The target is SdhE from Gammaproteobacteria, a small assembly factor that helps attach FAD to succinate dehydrogenase. The site is a mostly helical surface with a hydrophobic center and acidic residues around it.

Target sequence: MRELDVLLSRWLEDCWGLAPPPLQSAFEDLLGCEDDQIWDWLMGRALPPEHLSTLIEAIGQHHARASSER

The starting design is an 84-residue minibinder: RAIMNVIFVAHLIREAAANEGNEEDVDAYVGIIRKVLDRLFRAVRRHGQEARDIAYDAIAKGKRSKNPKVRKVAREVERVVDNA

A model of the two together, with the target as the first chain:
Amino acid sequence: MRELDVLLSRWLEDCWGLAPPPLQSAFEDLLGCEDDQIWDWLMGRALPPEHLSTLIEAIGQHHARASSER
Amino acid sequence: RAIMNVIFVAHLIREAAANEGNEEDVDAYVGIIRKVLDRLFRAVRRHGQEARDIAYDAIAKGKRSKNPKVRKVAREVERVVDNA
């Protein structure tokens, strides 16, 4: 799913290095999940696991902010 | 999603090389790379030359690092990519 790859790559490039260790670890776990599941979490169609919740919110907020600046 | 595992490993090699003088950062990045080599292997098999190009660019950077741990993990990643 190319749209998801762009969104995840952008957060990775812009944010991962500055993120605290729990958020970095959550990203590792996220890449093991199915694309449809990740997308449903980002779209608010399902609740992510608790340990991924902060990351999903952060990725979504980064995307929304980047979209408004373009 | 499988291509994201290649992009992630490539990013970590570049970060390790960029922070080659900070042993805590290098140890952390190398540790993560080693944890996801299985995912890297599968992503390269699935995505072929696109995945190899992304990985080789980062591998080249890691191989020039002054830190032997960064050079070593870059060669480990290269071996995974070559064998996929």
């Amino acid at each position: 799913m190319r749209e998801l790859d762009v969104l995840l790559s952008r957060w990775l490039e812009d944010c991962w290095g500055l993120a605290p260790p729990p958020l970095q670890s959550a990203f590792e776990d996220l890449l093991g999940c199915e694309d449809d599941q990740i997308w449903d979490w980002l779209m608010g169609r399902a609740l992510p696991p608790e340990h991924l919740s902060t990351l999903i919110e952060a990725i979504g907020q980064h995307h929304a902010r980047a979209s408004s600046e373009r | 999603r499988a291509i994201m595992n290649v992009i992630f490993v490539a990013h970590l090699i570049r970060e390790a090389a960029a922070n080659e003088g900070n042993e805590e950062d290098v140890d952390a990045y190398v540790g993560i790379i080693r944890k996801v080599l299985d995912r890297l292997f599968r992503a390269v098999r699935r995505h072929g030359q696109e995945a190899r190009d992304i990985a080789y660019d980062a591998i080249a950077k890691g191989k020039r690092s002054k830190n032997p741990k960064v050079r070593k993990v870059a060669r480990e990643v290269e071996r995974v990519v070559d064998n996929a």

Every structure and binding outcome described here is computed, and none is measured. In the starting model, the binder's first helix lays Met4, Phe8, His11 and Leu12 across a patch that includes target Leu8, Leu12, Trp16, Phe27 and Leu31. Its second helix brings Tyr29, Ile32, Lys35 and Arg39 to the region around target Trp16 and Glu28. Note that both chains have a Leu12.

Each step makes one or more substitutions in the template, the best design so far, and they are carried forward only if the variant outranks it.

The first step is K35R, in the binder's second helix, where Lys35 forms a salt bridge with target Glu28. Computed binding goes up, and K35R enters the template. Arg35 makes the same salt bridge, and binder Val36 now also rests against Glu28. The broad guanidinium group of arginine may engage the carboxylate with better geometry than the amine of lysine.

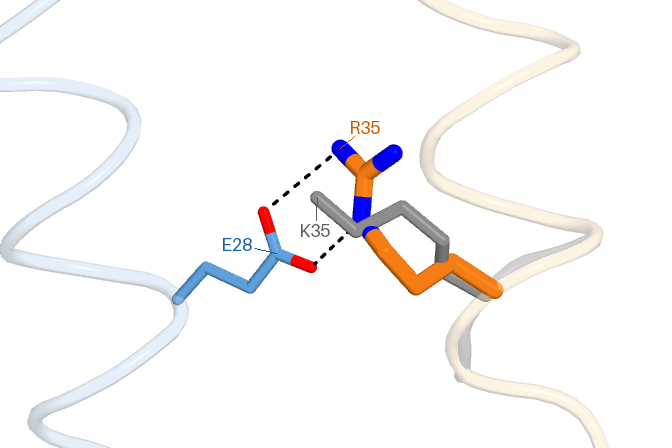
K35R beside target Glu28, with the old side chain in gray, the new one in orange and the target's residues in blue. In every panel, a dashed line is a polar contact in that particular model; a bond that most other predictions lack is treated as absent in the text.

F8S alters the first helix, where binder Phe8 lies among target Leu12, Trp16, Phe27, Glu28 and Leu31. Predicted binding is far weaker, so the template keeps phenylalanine. The variant cannot be placed reliably on the target. A small, polar serine presumably leaves bare the hydrophobic center that the ring covered.

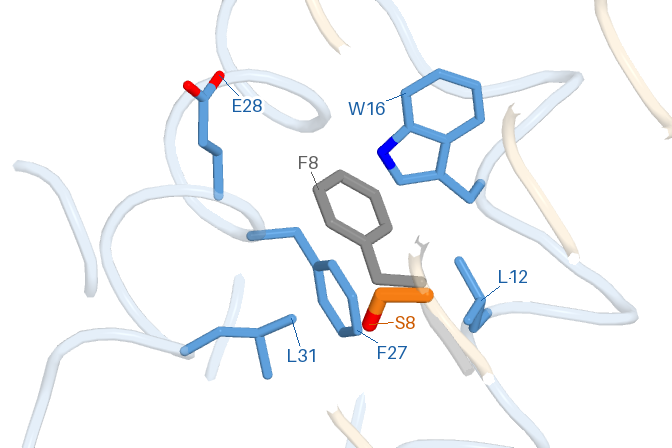
F8S, laid onto the earlier design's pose, with target Leu12, Trp16, Phe27, Glu28 and Leu31.

R1N+R39Q replaces two binder arginines. Arg1, in the N-terminal loop, forms a salt bridge with target Asp35, while Arg39 in the second helix hydrogen-bonds to the backbone of target Glu28. The pair is about level with the template by the score and is not kept. Asn1 hydrogen-bonds to Asp35 through backbone and side chain, but Gln39 finds no lasting partner and binder Val36 leaves Glu28. Gains and losses may cancel, though this step cannot separate them.

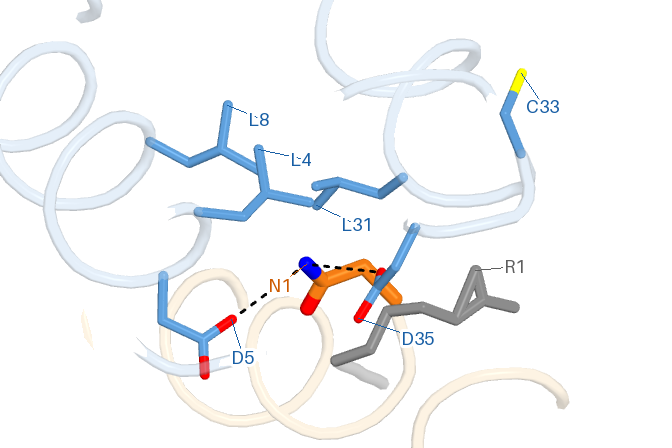
R1N, with the old binder laid onto the new pose, near target Asp5, Leu31, Cys33 and Asp35.

R35Y puts an aromatic ring in place of binder Arg35, the salt-bridge partner of target Glu28. The calculation strongly disfavors it, and Arg35 stays. No dependable arrangement of the complex emerges. Since lysine and arginine both support the interface, positive charge is probably what this position needs.

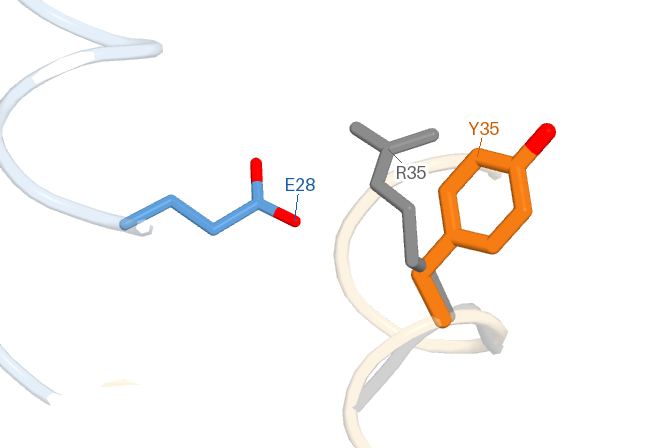
R35Y beside target Glu28.

The next step, A28R, changes a second-helix alanine that has no consistent contact with the target. Predicted binding is much stronger, and this variant becomes the template. Arg28 reaches target Pro21 and hydrogen-bonds to target Gln24. Target Trp16 also gains contacts with binder His11 and Glu15 and a hydrogen bond from binder Tyr29, although binder Val36 loses touch with Glu28. The long side chain seems to widen the interface and may help seat both helices around the tryptophan.

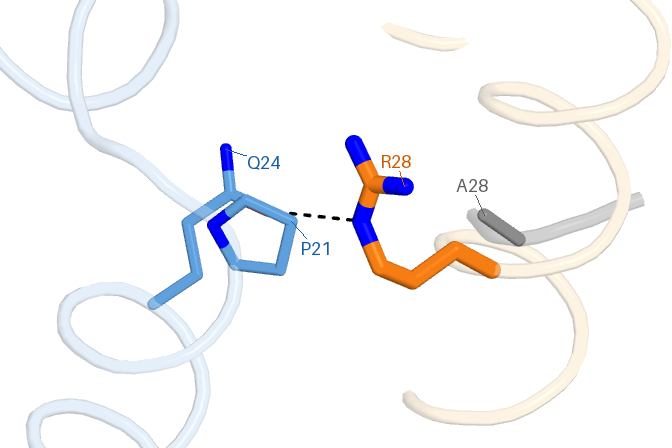
A28R with target Pro21 and Gln24.

In the first helix, H11Q replaces a histidine that lies against target Leu12 and Trp16 and hydrogen-bonds to the backbone of that leucine. Computed binding goes down, so His11 remains. Gln11 retains only the packing with Leu12, and the hydrogen bonds from binder Arg1 to target Asp35 and from binder Tyr29 to target Trp16 disappear. The flat imidazole ring likely combines packing and hydrogen bonding in a way that a flexible amide does not.

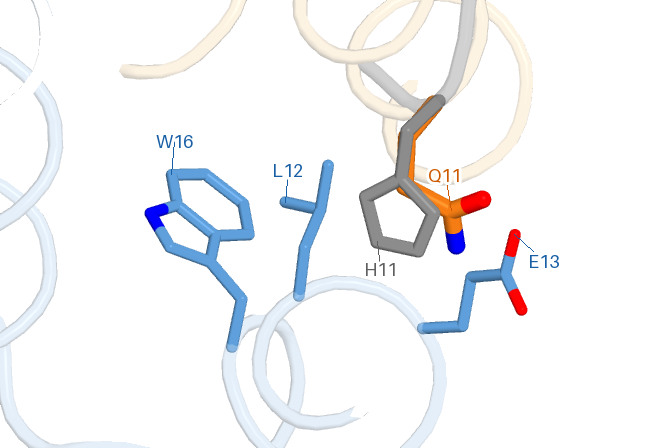
H11Q with target Leu12, Glu13 and Trp16.

V36N swaps a second-helix valine, which at this point only grazes target Glu28, for a polar residue. Predicted binding is essentially unchanged, and the template keeps valine. Asn36 does hydrogen-bond to Glu28, but such a bond may only repay the cost of taking both groups away from water.

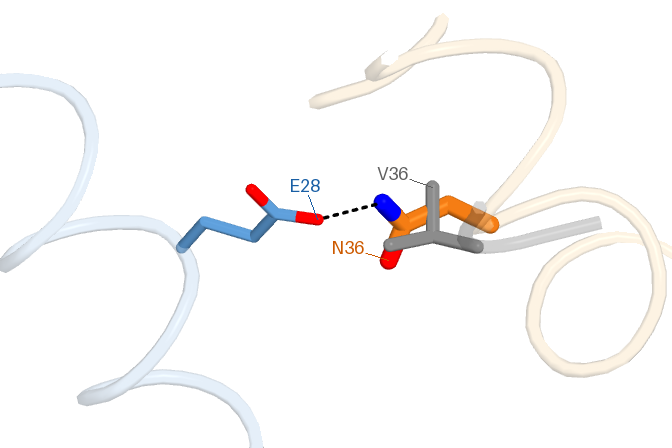
V36N beside target Glu28.

With L12K, a charged side chain replaces binder Leu12, which leans on target Trp16 from the first helix. The variant is far inferior by the score and is dropped. Its position on the target is too uncertain for contacts to be read. A plausible cause is the cost of partly burying a charge where leucine offered a nonpolar surface.

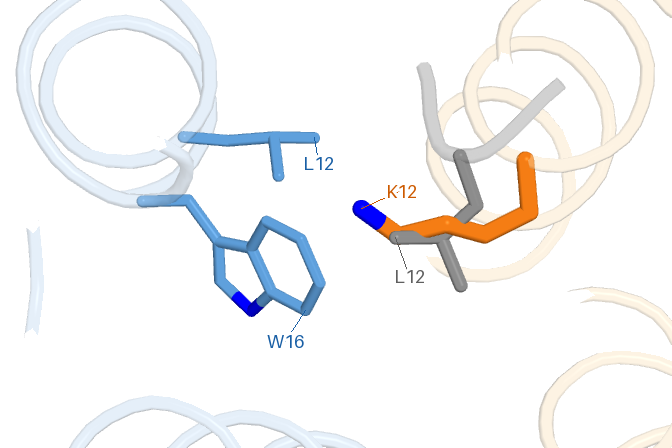
Binder L12K with target Leu12 and Trp16.

Y29N+I32H changes neighboring turns of the second helix. Binder Tyr29 touches and hydrogen-bonds to target Trp16, while binder Ile32 contacts target Trp16 and Glu28. The calculation favors the pair, and both substitutions join the template. Asn29 preserves the hydrogen bond to Trp16. His32 lies against target Trp16, Gln24 and Ser25 and hydrogen-bonds to Glu28, which also gains packing from binder Arg35 and Val36. Histidine may suit this boundary between aromatic and polar surface, but neither substitution is tested alone, so the credit belongs to the pair.

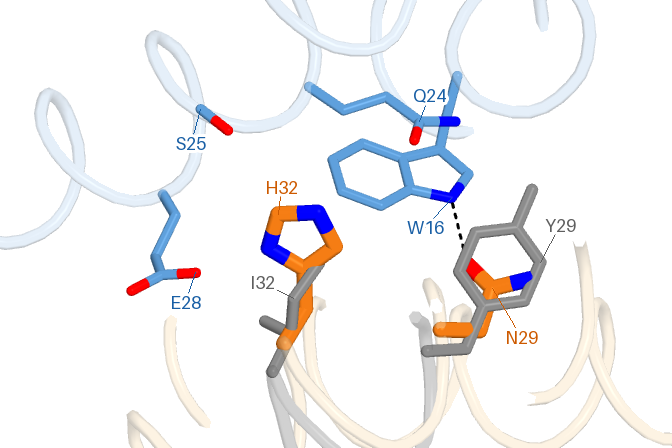
Y29N+I32H with target Trp16, Gln24, Ser25 and Glu28.

E15Q removes the charge from binder Glu15, a first-helix residue resting against target Trp16. Computed binding holds about steady, and the substitution is not adopted. Gln15 only brushes target Trp16 and Gly17, while binder Arg1 picks up a contact with target Leu31. The negative charge at position 15 appears to matter little.

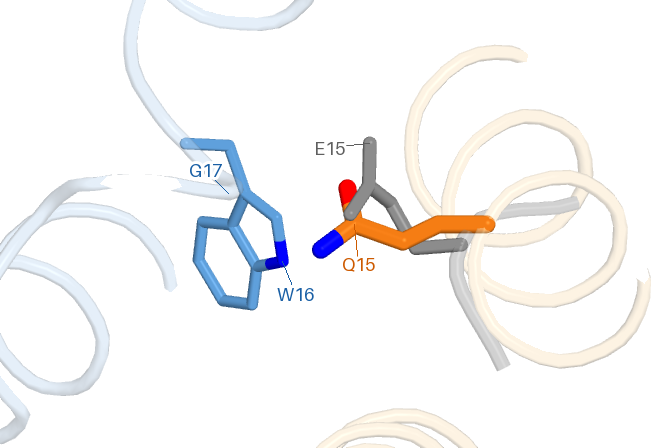
E15Q with target Trp16 and Gly17.

L12F returns to binder Leu12 and its contact with target Trp16, this time with a larger hydrophobic residue. Predicted binding is much weaker, and leucine stays. Phe12 touches both target Leu12 and Trp16, binder Met4 reaches target Phe27, and binder Asn5 bonds to the backbone of target Leu31. However, binder His11 loses its hydrogen bond to the target backbone and its packing with target Glu13 and Trp16. The bulky ring may displace the histidine, trading valuable contacts for less useful ones.

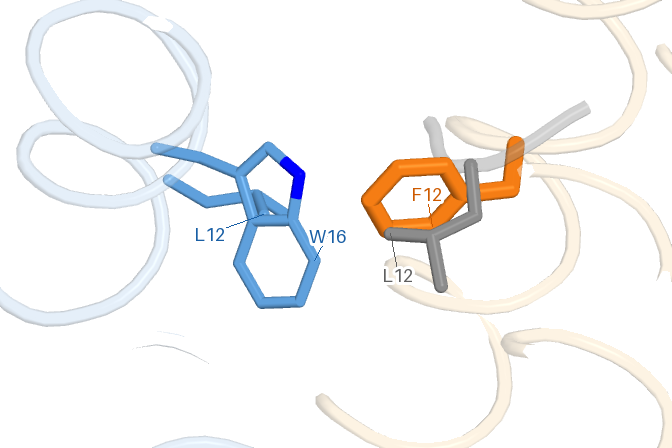
Binder L12F with target Leu12 and Trp16.

At the binder's N-terminus, R1Y replaces an arginine that in the current template only skims target Met1 and Asp5. The calculation has no real preference, so the template is unchanged. Tyr1 makes no persistent contact, which suggests that one loosely engaged side chain has replaced another.

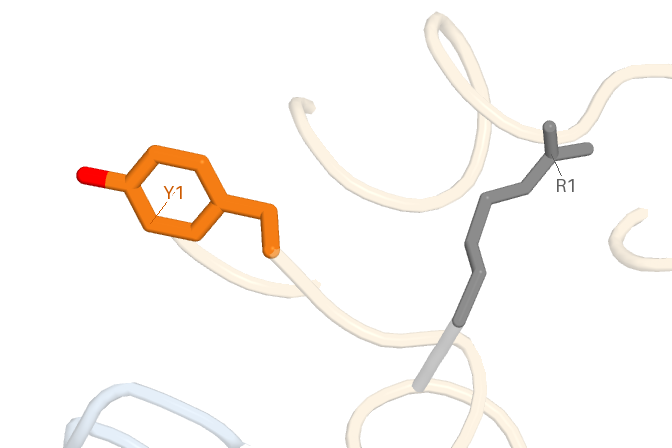
R1Y, with the old binder laid onto the new pose and no target residue close enough to be drawn.

E15R reverses the charge of binder Glu15, next to target Trp16. By the score, variant and template are roughly equal, and Glu15 is retained. Arg15 contacts target Gly17 instead, and binder Asn5 gains a hydrogen bond to the backbone of target Leu31. With acidic, neutral and basic residues faring alike, this looks like a tolerant position on the rim.

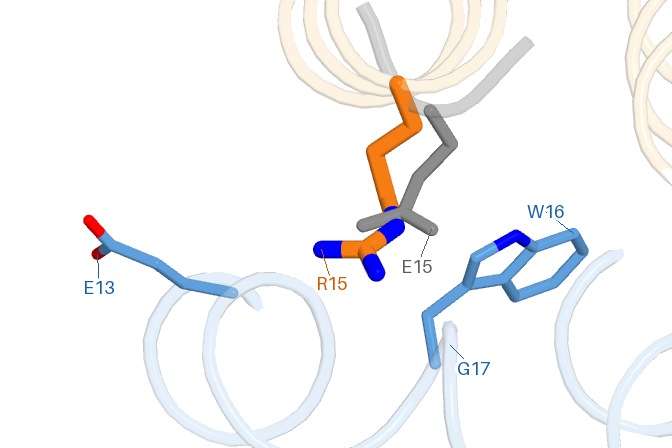
E15R with target Glu13, Trp16 and Gly17.

N5R lengthens binder Asn5, a first-helix residue in marginal contact with target Leu31. Computed binding goes down, and the variant is set aside. Arg5 hydrogen-bonds to the Leu31 backbone, but target Glu28 loses its packing with binder Phe8 and its backbone hydrogen bond with binder Arg39. Accommodating the arginine may shift the binder away from those interactions.

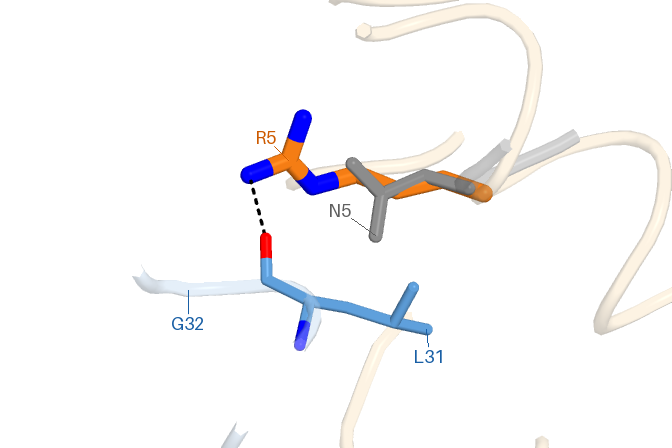
N5R with target Leu31 and Gly32.

R1S puts a small hydroxyl-bearing residue in place of binder Arg1, with its faint contacts to target Met1 and Asp5. This variant is superior by the score and becomes the template. Ser1 hydrogen-bonds through its backbone to target Asp5 and Asp35, and through its side chain to Asp5. Its small size probably lets the chain end settle between both aspartates. The earlier asparagine, tried together with R39Q, bonded only to Asp35.

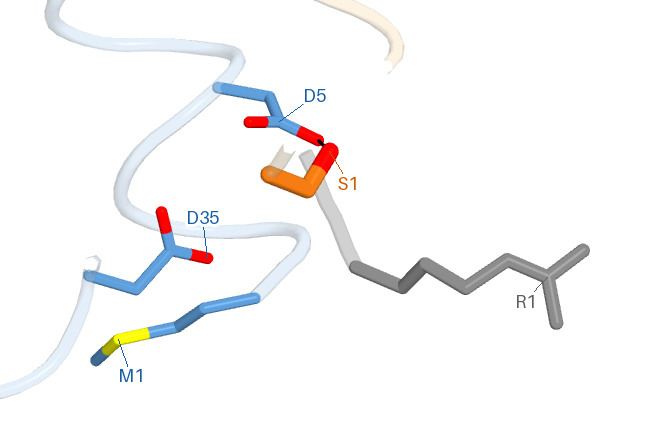
R1S, with the old binder laid onto the new pose, near target Met1, Asp5 and Asp35.

N5Q adds a methylene group to binder Asn5, still at the fringe of target Leu31. Predicted binding stays about the same, and asparagine is kept. Gln5 hydrogen-bonds to the Leu31 backbone, as arginine did, but without the losses elsewhere. That bond alone seems to be worth little.

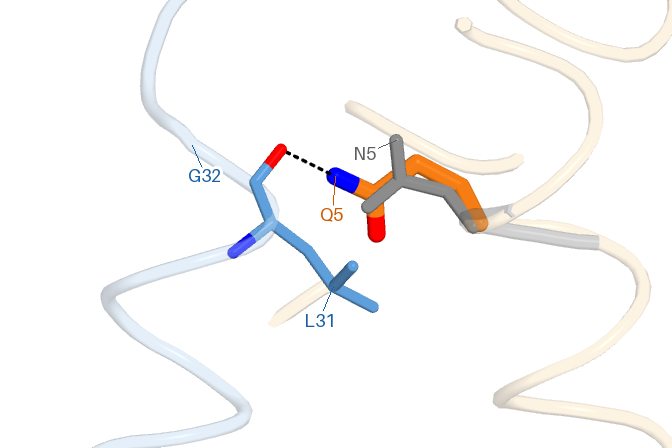
N5Q with target Leu31 and Gly32.

L12S shortens binder Leu12, the neighbor of target Trp16, and makes it polar. Computed binding goes down sharply, so the template stands. Ser12 has no stable contact with the target, binder His11 loses target Glu13, and binder Asn29 loses its hydrogen bond to Trp16. Leucine likely both covers the tryptophan and supports the contacts around it.

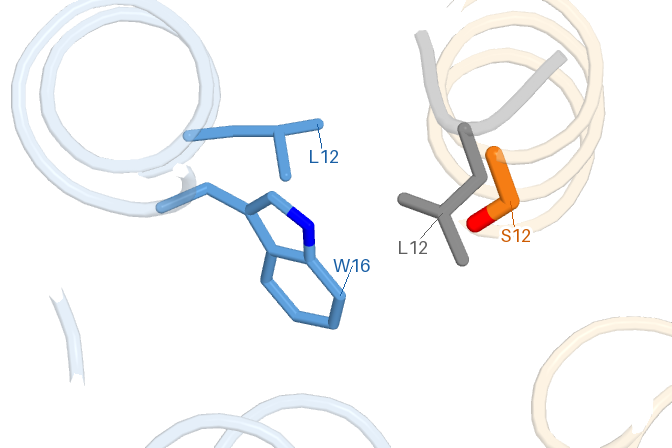
Binder L12S with target Leu12 and Trp16.

The best design overall carries R1S+A28R+Y29N+I32H+K35R. Its predicted binding is far stronger than that of the starting design, and its interface is modelled with confidence.

Final sequence: SAIMNVIFVAHLIREAAANEGNEEDVDRNVGHIRRVLDRLFRAVRRHGQEARDIAYDAIAKGKRSKNPKVRKVAREVERVVDNA

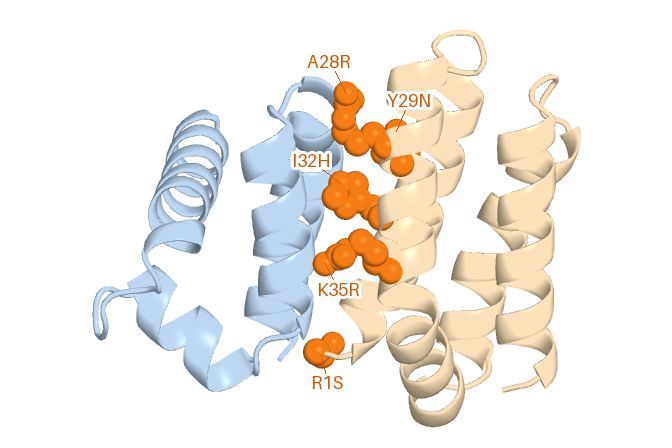
The whole final complex, with the target in pale blue, the binder in pale orange and the side chains that differ from the start as orange spheres.

Against this target, the predictions favor a binder whose first helix fits the hydrophobic center closely. That means a large aromatic residue, phenylalanine, at binder position 8, with Met4 covering the adjoining surface, histidine at 11 to pack and bond to the target backbone, and leucine at 12 against target Trp16. Position 12 is demanding, since charged, small polar and bulkier aromatic replacements are all strongly disfavored.

Around this center, the predictions favor well-placed polar groups: arginine at binder position 35 facing target Glu28, asparagine at 29 together with histidine at 32 beside target Trp16, and serine at 1 between target Asp5 and Asp35. Arginine at 28 brings the largest computed gain, although its contacts with target Pro21 and Gln24 are not among the steady ones in the final model, so its role is less certain.

The changes to avoid are shrinking binder Phe8, disturbing His11 or Leu12, removing the positive charge at 35 and placing arginine at 5. Position 15 tolerates either charge, and an extra hydrogen bond from position 5 or 36 does not by itself strengthen predicted binding.